# Side-chain substitutions in a minibinder against a MarR family regulator

The target was a MarR family transcriptional regulator from Streptomycetaceae, or possibly one domain of it. The site covered a helical face and the neighbouring strands and loops, where arginines lay among small and nonpolar residues.

Target sequence: MSSVTETALTARWVAVTRACAQINQAAERVLSERHGLCASAFEIMDVMARADGWIRAGELSSRASRSQPQVSRLLAQMVGAGYAERKPCSSDRRGFDVRLTPSGRELFSRSVDTMEAVLQEVAESSPEVRDVMGLTVTRE

Starting binder, 88 residues: PSRREKAKEILEELAESDNEDAAEWAEEYLEAFEEVEENEKSGKSGPFSFNWSQLIDFIEIFLYDSDYKENFSDEFLEKLEEVVELLQ

Predicted complex (target, then binder):
Amino acid sequence: MSSVTETALTARWVAVTRACAQINQAAERVLSERHGLCASAFEIMDVMARADGWIRAGELSSRASRSQPQVSRLLAQMVGAGYAERKPCSSDRRGFDVRLTPSGRELFSRSVDTMEAVLQEVAESSPEVRDVMGLTVTRE
Amino acid sequence: PSRREKAKEILEELAESDNEDAAEWAEEYLEAFEEVEENEKSGKSGPFSFNWSQLIDFIEIFLYDSDYKENFSDEFLEKLEEVVELLQ
């Protein structure tokens, strides 16, 4: 690896960063316009959906790439909007378990469809995104 | 100064705390406070629009969740309780 040319590793890092920025910009725009969601909210919903039931709020913070205050804020917004619910942990009276409500799961499902469409569109227009994601040329 | 102005001043003071974790939480509350102010001025609403009731809930979750507050001083907790009272 130390024999890599002056452009190899740094150039790859820059390419990955550019591809991520392209994806994030497109995702943030479309999620916001269609669903009123920021990408952070989508990420938190994804973690909750995959947990198959209740998840500890503290564990949610550790699985997401977000700080505890940021996750707490997003949870408060989701609970207030009826997309998530919380209950005291049964095991020790500390903290909360959280999960998506049926409304939250439905919103998340629509958001996944949106994200897949956005990713396909960005991948069609960006060889860098295709390379980073390991995608091939789209079909009909 | 109004109750909301007093509450904001408390959050600003806490955001300057030497305790980095306390400052991080206070900064998030202050950003949420400013979002609510902006939403109120602009008339913005929507499923994820933050309002005063949700800001109160956001802070109260911290105050009543022992996992969050366990490592924070009584003074910090008392200041947050004062913020909640002022926002009521």

In the starting model, the binder's Trp25 lay against the target's Gln68, Pro69 and Ser72, and its Phe58 covered Ser72, Arg73 and Ala76. Binder Glu28, Glu31 and Glu35 formed salt bridges with target Arg73. Each mutant was compared with the parent sequence, meaning the best design up to that point. All structures and changes in binding described here were computed, not measured.

## W25Y

W25Y came out far behind in the prediction. The binder's Trp25, on helix 2, had spanned the target's Gln68, Pro69 and Ser72, whereas the tyrosine mutant could not be placed reliably. Proline stacks well against aromatic rings, and the broad indole probably covered this patch better than a single ring.

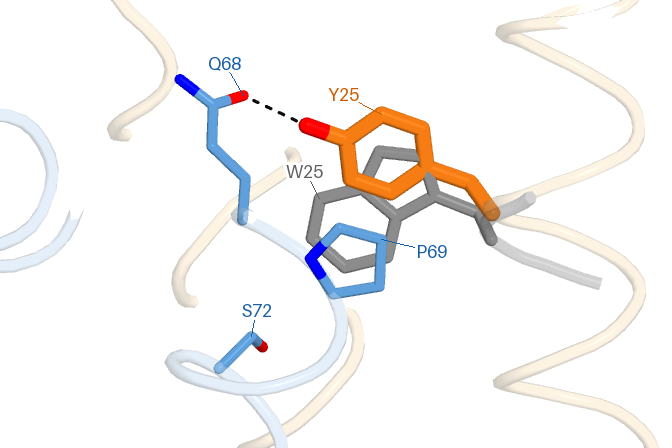
W25Y beside target Gln68, Pro69 and Ser72, with the old side chain gray, the new one orange and target residues blue. The close-ups each come from a single predicted structure, whose polar contacts are dashed; the discussion ignores those that don't recur across predictions.

## F58H

With F58H, on helix 3, the mutant fell behind in the prediction. Histidine still touched the target's Ser72 and Arg73 and hydrogen-bonded to both, but no longer covered Ala76. Binder Glu31 also lost its salt bridge to Arg73, while binder Glu60 gained one to target Arg86. The new polar contacts apparently did not repay the loss of a nonpolar ring.

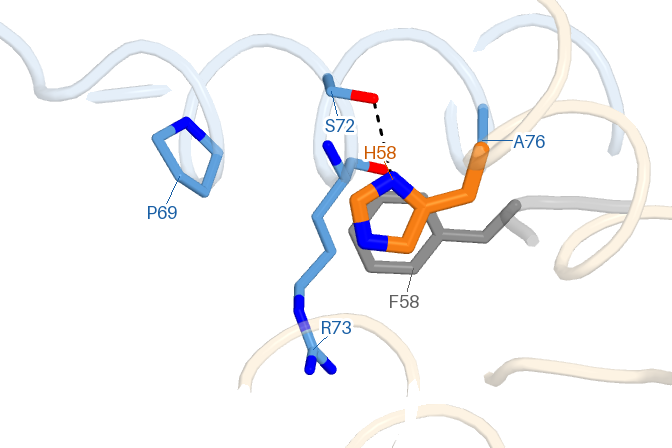
F58H with target Pro69, Ser72, Arg73 and Ala76.

## F58T

F58T finished far behind in the prediction, without a dependable binding pose. Threonine is short and polar, and presumably could not replace the phenyl ring across the target's Ser72, Arg73 and Ala76.

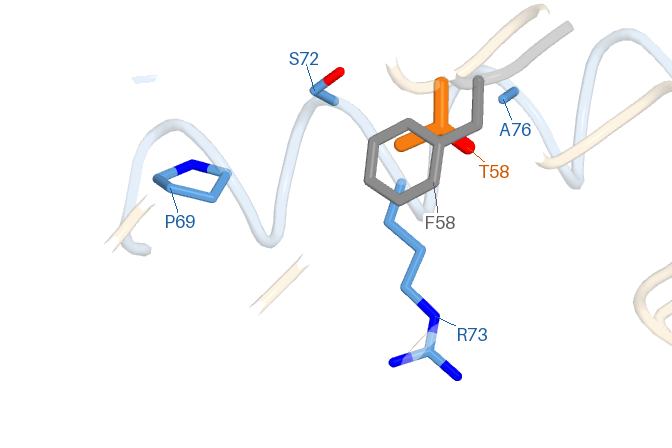
F58T near target Pro69, Ser72, Arg73 and Ala76.

## Y64E

Y64E came out ahead in the prediction and became the parent sequence. Neither tyrosine nor glutamate at this helix 3 position touched the target consistently, so the contacts did not explain the gain. Extra negative charge may have suited the arginine-rich site.

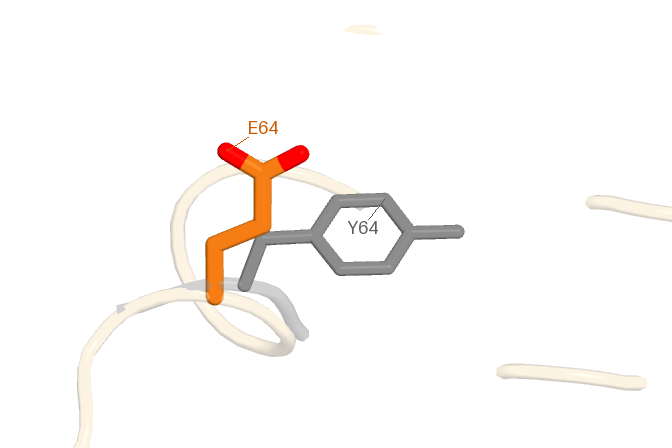
Y64E, with no target residue close enough to be drawn.

## E28R, E35F, D67Y and Y68L

Together, E28R, E35F, D67Y and Y68L left the mutant far behind in the prediction, with no reliable pose. The binder's Glu28 and Glu35 had paired with target Arg73, and its Asp67 with target Arg56, while its Tyr68 had only grazed target Gln68. Removing those acids and putting a positive charge near Arg73 was a plausible cause, though no single substitution could be blamed.

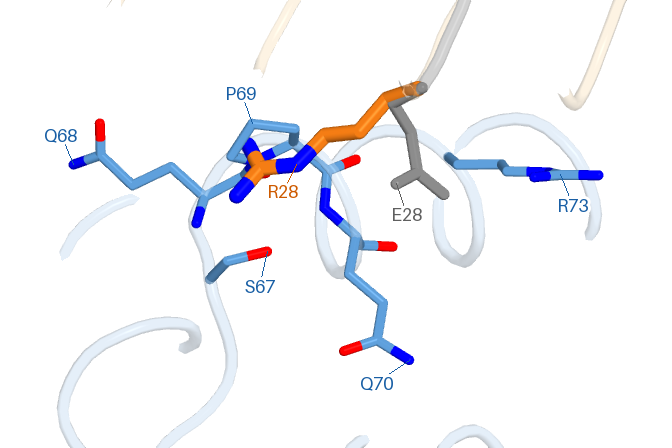
E28R, laid onto the earlier design's pose, with target Ser67, Gln68, Pro69, Gln70 and Arg73.

## Q54H and F58E

The prediction put the Q54H and F58E mutant far behind, and its placement was uncertain. The binder's Gln54 had only brushed the target around Ala76 to Ala81, so Phe58 was the likelier loss. Glutamate could in principle pair with target Arg73, but would be a poor cover for Ala76.

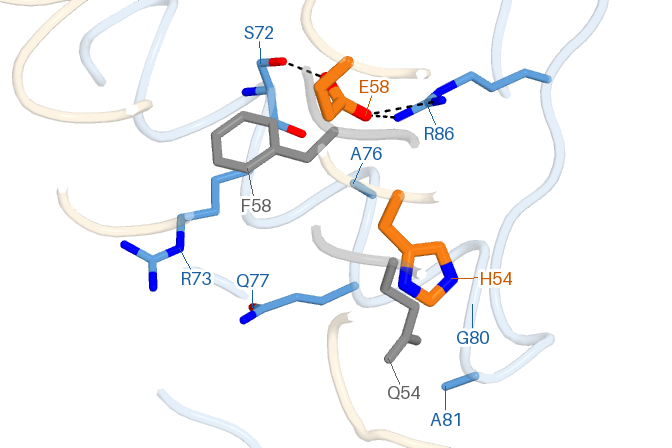
Q54H and F58E with target residues including Ser72, Arg73, Ala76 and Gln77.

## Q54L and F58P

Q54L with F58P came out behind in the prediction. The binder's Leu54 made firmer contact with target Gln77 than glutamine had, and Pro58 still met Arg73 and Ala76 but not Ser72. Proline offers less surface and can strain a helix, which may have outweighed any benefit from leucine.

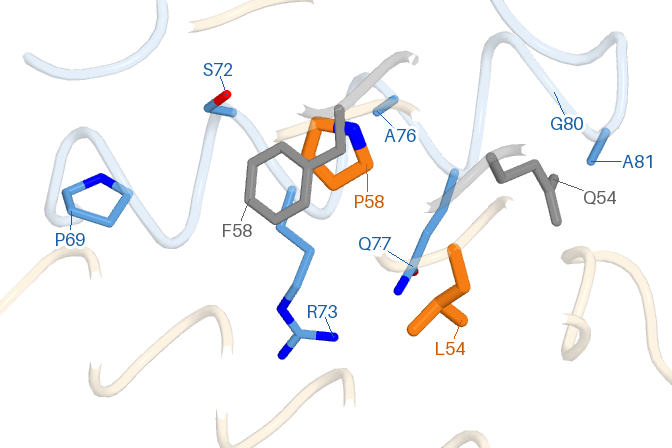
Q54L and F58P with target residues including Ser72, Arg73, Ala76 and Gln77.

## E35D and I61L

E35D plus I61L ended about level with the parent sequence in the prediction and was not kept. The binder's shorter Asp35 still reached target Arg73, and Leu61 lay against the target's Arg86 and Phe96 as isoleucine had. Both substitutions preserved the chemistry of their positions.

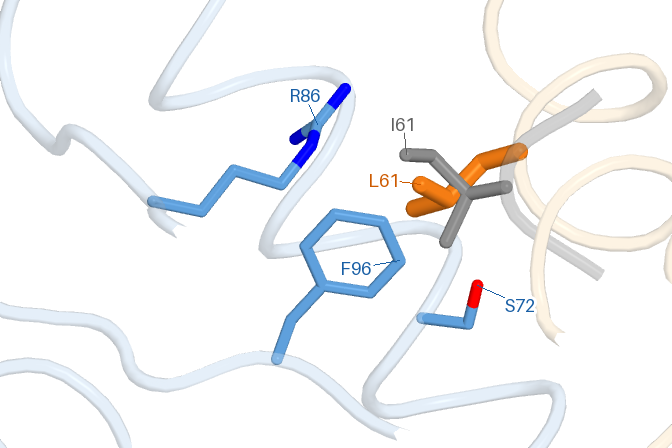
I61L with target Ser72, Arg86 and Phe96.

## S66T

S66T made little difference in the prediction, so serine stayed. The binder's Ser66, on helix 4, had hydrogen-bonded to the backbone of target Arg93, while threonine merely skimmed Arg94. That hydrogen bond therefore seemed to contribute little.

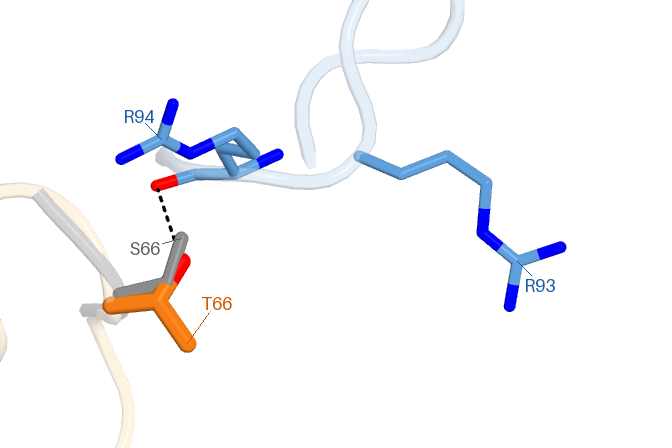
S66T beside target Arg93 and Arg94.

## W25Y and I61P

Combining W25Y and I61P sent the mutant far behind in the prediction, and no trustworthy pose emerged. Tyrosine alone had already been costly at the target's Pro69 patch. Proline may also have distorted binder helix 3 where Ile61 had met target Arg86 and Phe96, but its share could not be separated.

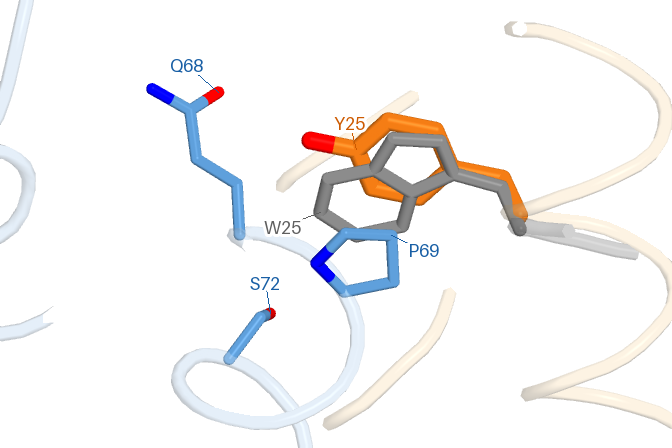
W25Y with target Gln68, Pro69 and Ser72.

## E28L, A32M, F50Y and F58I

The mutant carrying E28L, A32M, F50Y and F58I trailed far behind in the prediction and could not be positioned with confidence. The binder's Glu28, Ala32 and Phe58 had all touched target Arg73, and its Phe50 had rested on Ala76 and Gln77. Losing an acid and a ring while adding bulk at position 32 may have disrupted the fit around the arginine.

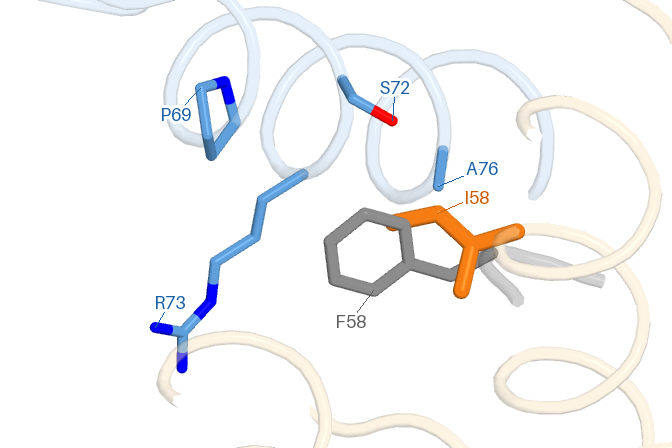
F58I near target Pro69, Ser72, Arg73 and Ala76.

## W25Y, E31S, F50M and D57L

W25Y, E31S, F50M and D57L together drew roughly level in the prediction, leaving the parent sequence in place. The binder's Tyr25 hydrogen-bonded to target Gln68 and kept Pro69 but lost Ser72. Binder Ser31 replaced a salt bridge to target Arg73 with a hydrogen bond, and Met50 touched Arg73 and Gln77 instead of Ala76 and Gln77.

Binder Leu57 reached the target's Ala76 and Val79, where aspartate had made no lasting contact, and binder Glu64 paired with target Arg86. These additions may have offset the cost of tyrosine.

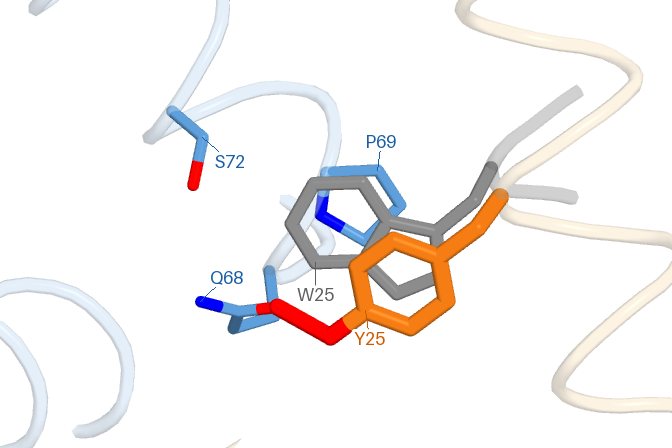
W25Y alongside target Gln68, Pro69 and Ser72.

## D57L and S66G

D57L with S66G moved ahead in the prediction, and both were carried forward. The binder's Leu57 again covered target Ala76 and Val79, a nonpolar patch better suited to leucine than to a carboxylate. Binder Gly66 exchanged serine's hydrogen bond to target Arg93 for a backbone-to-backbone bond with Arg94, perhaps helped by glycine's flexibility.

Elsewhere, binder Glu64 paired with target Arg86, binder Ile61 shifted from Phe96 toward Ala76, and binder Asp67 came near the like-charged Asp92. Neither substitution was tested alone, so the credit belonged to the pair.

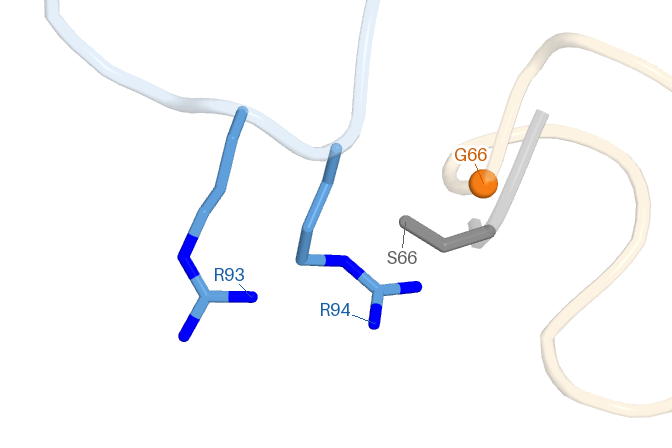
S66G with target Arg93 and Arg94.

## W25Y on the Leu57 and Gly66 background

On this parent sequence, W25Y came out far behind in the prediction. The binder's Tyr25 touched target Gln68 and Pro69 and hydrogen-bonded to Gln68, but missed Ser72. Binder Glu24 lost contact with Pro69, and Glu28 no longer lay snugly along Gln70 and Arg73. Despite some new contacts from helix 3, this suggested that tryptophan helped seat helix 2 as a whole.

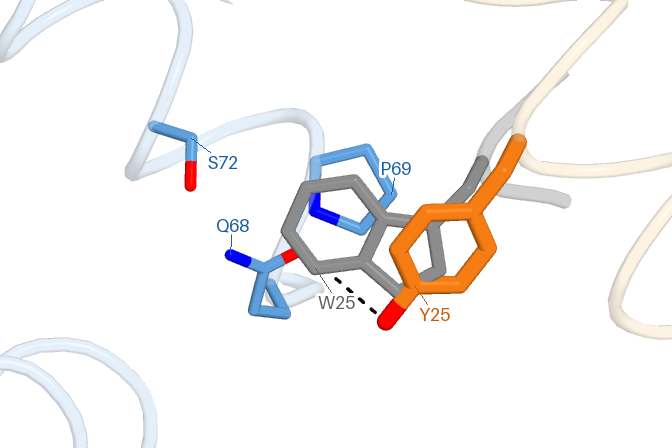
W25Y next to target Gln68, Pro69 and Ser72.

## E28D, E31N, E35D and E64V

E28D, E31N, E35D and E64V put the mutant far behind in the prediction, with its pose unresolved. The binder's glutamates facing target Arg73 were all shortened, and one lost its charge. Valine also could not reproduce binder Glu64's salt bridge with target Arg86. Since E35D had been tolerated earlier, the other substitutions or their combined effect were more suspect.

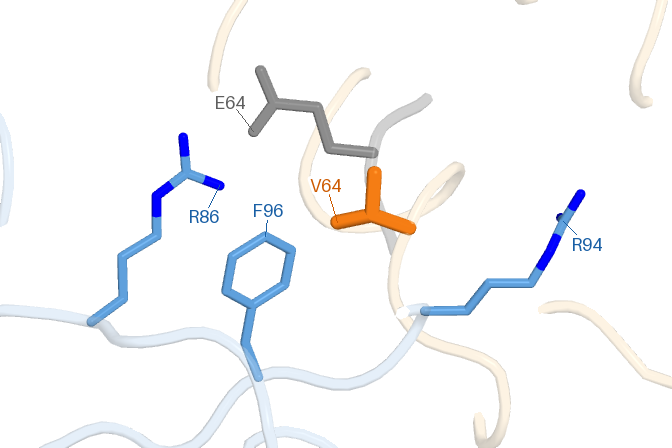
E64V with target Arg86, Arg94 and Phe96.

## S49V

The prediction was essentially unchanged by S49V, which was not adopted. This binder loop position made no persistent contact with the target as either serine or valine, consistent with the neutral result.

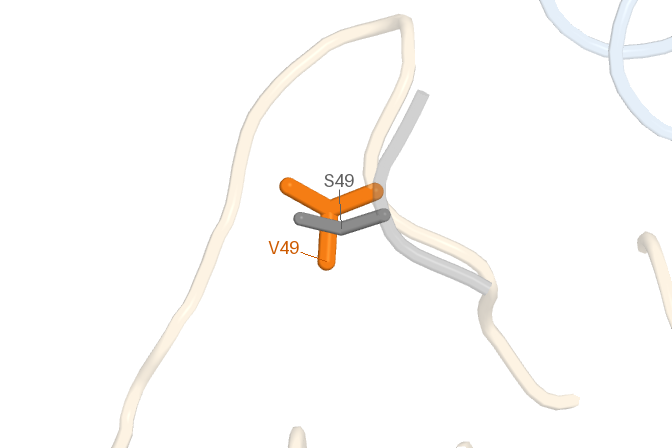
S49V, with no target residue near enough to show.

## F50M, Q54D, I61M and D67E

F50M, Q54D, I61M and D67E came out ahead in the prediction, giving a new parent sequence. The binder's Met50 kept phenylalanine's contacts with target Arg73 and Gln77, and Asp54 remained peripheral. The flexible Met61 added target Leu75 to the Ala76 and Arg86 contacts of isoleucine.

Binder Glu67 retained the salt bridge to target Arg56 and stayed near Asp92, but now also lay against Arg94 and formed a backbone hydrogen bond with it. Longer reach at positions 61 and 67 was a reasonable explanation, although neither was isolated.

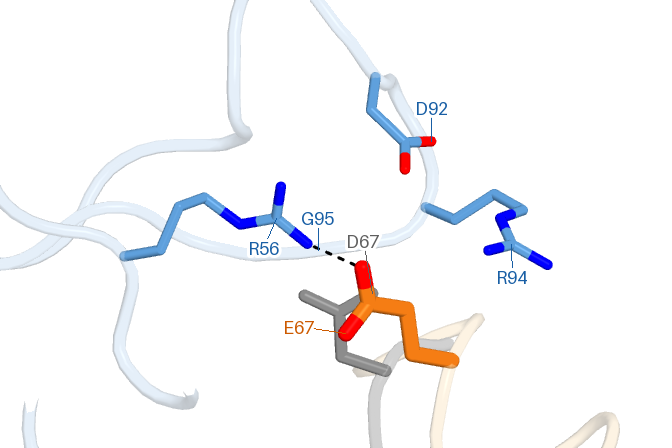
D67E with target Arg56, Asp92, Arg94 and Gly95.

## E24A, Y29M, F33L and K69T

With E24A, Y29M, F33L and K69T, the mutant came out about even in the prediction and was not retained. The binder's Ala24 kept only a light touch on target Pro69, where glutamate had made fuller contact. The other positions did not engage the target consistently before or after, which probably explained their tolerance.

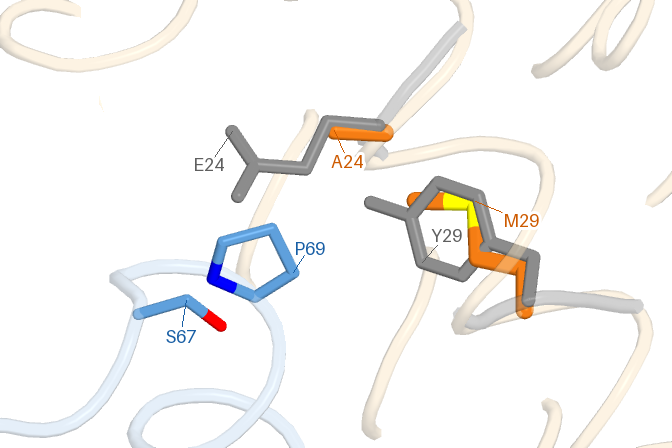
E24A and Y29M near target Ser67 and Pro69.

## The final design and what this target wanted

The best design carried F50M, Q54D, D57L, I61M, Y64E, S66G and D67E. It came out far ahead of the starting binder in the prediction, with a confidently modelled interface.

Final sequence: PSRREKAKEILEELAESDNEDAAEWAEEYLEAFEEVEENEKSGKSGPFSMNWSDLILFIEMFLEDGEYKENFSDEFLEKLEEVVELLQ

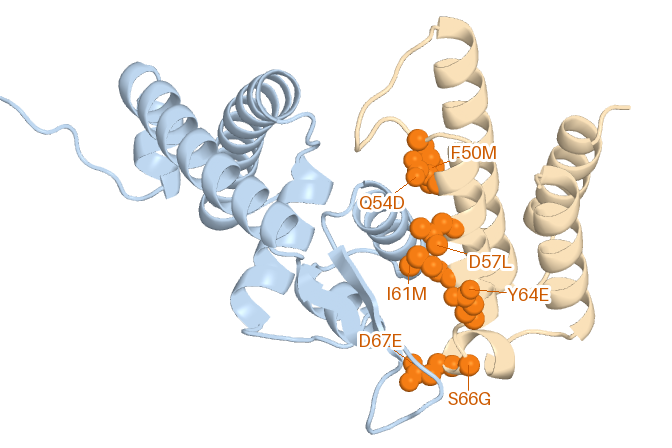
The whole final complex, with the target pale blue, the binder pale orange and side chains that differ from the start shown as orange spheres.

The predictions favored large aromatics on the target's helical face: binder Trp25 over Gln68, Pro69 and Ser72, and binder Phe58 over Ser72, Arg73 and Ala76. Binder Phe48 also made broad contact around target Leu37, Gln77, Met78 and Tyr83, though it was never varied. Alongside these, the favored combinations placed leucine at binder position 57 against target Ala76 and Val79, and methionine at 61 against Leu75, Ala76 and Arg86.

Around that core, the predictions favored acids facing the target's arginines: binder Glu28 and Glu35 at Arg73, Glu64 at Arg86, Glu67 at Arg56 and Glu70 at Arg94. Aspartate also served at binder position 35, and the backbones of Gly66 and Glu67 bonded to target Arg94.

The main thing to avoid, on these predictions, was replacing binder Trp25 or Phe58 with something smaller or more polar, even when it offered a new hydrogen bond. Mutants that removed or shortened several acids at once also fared poorly, while binder positions away from the interface, such as 29, 33, 49 and 69, tolerated the substitutions tried.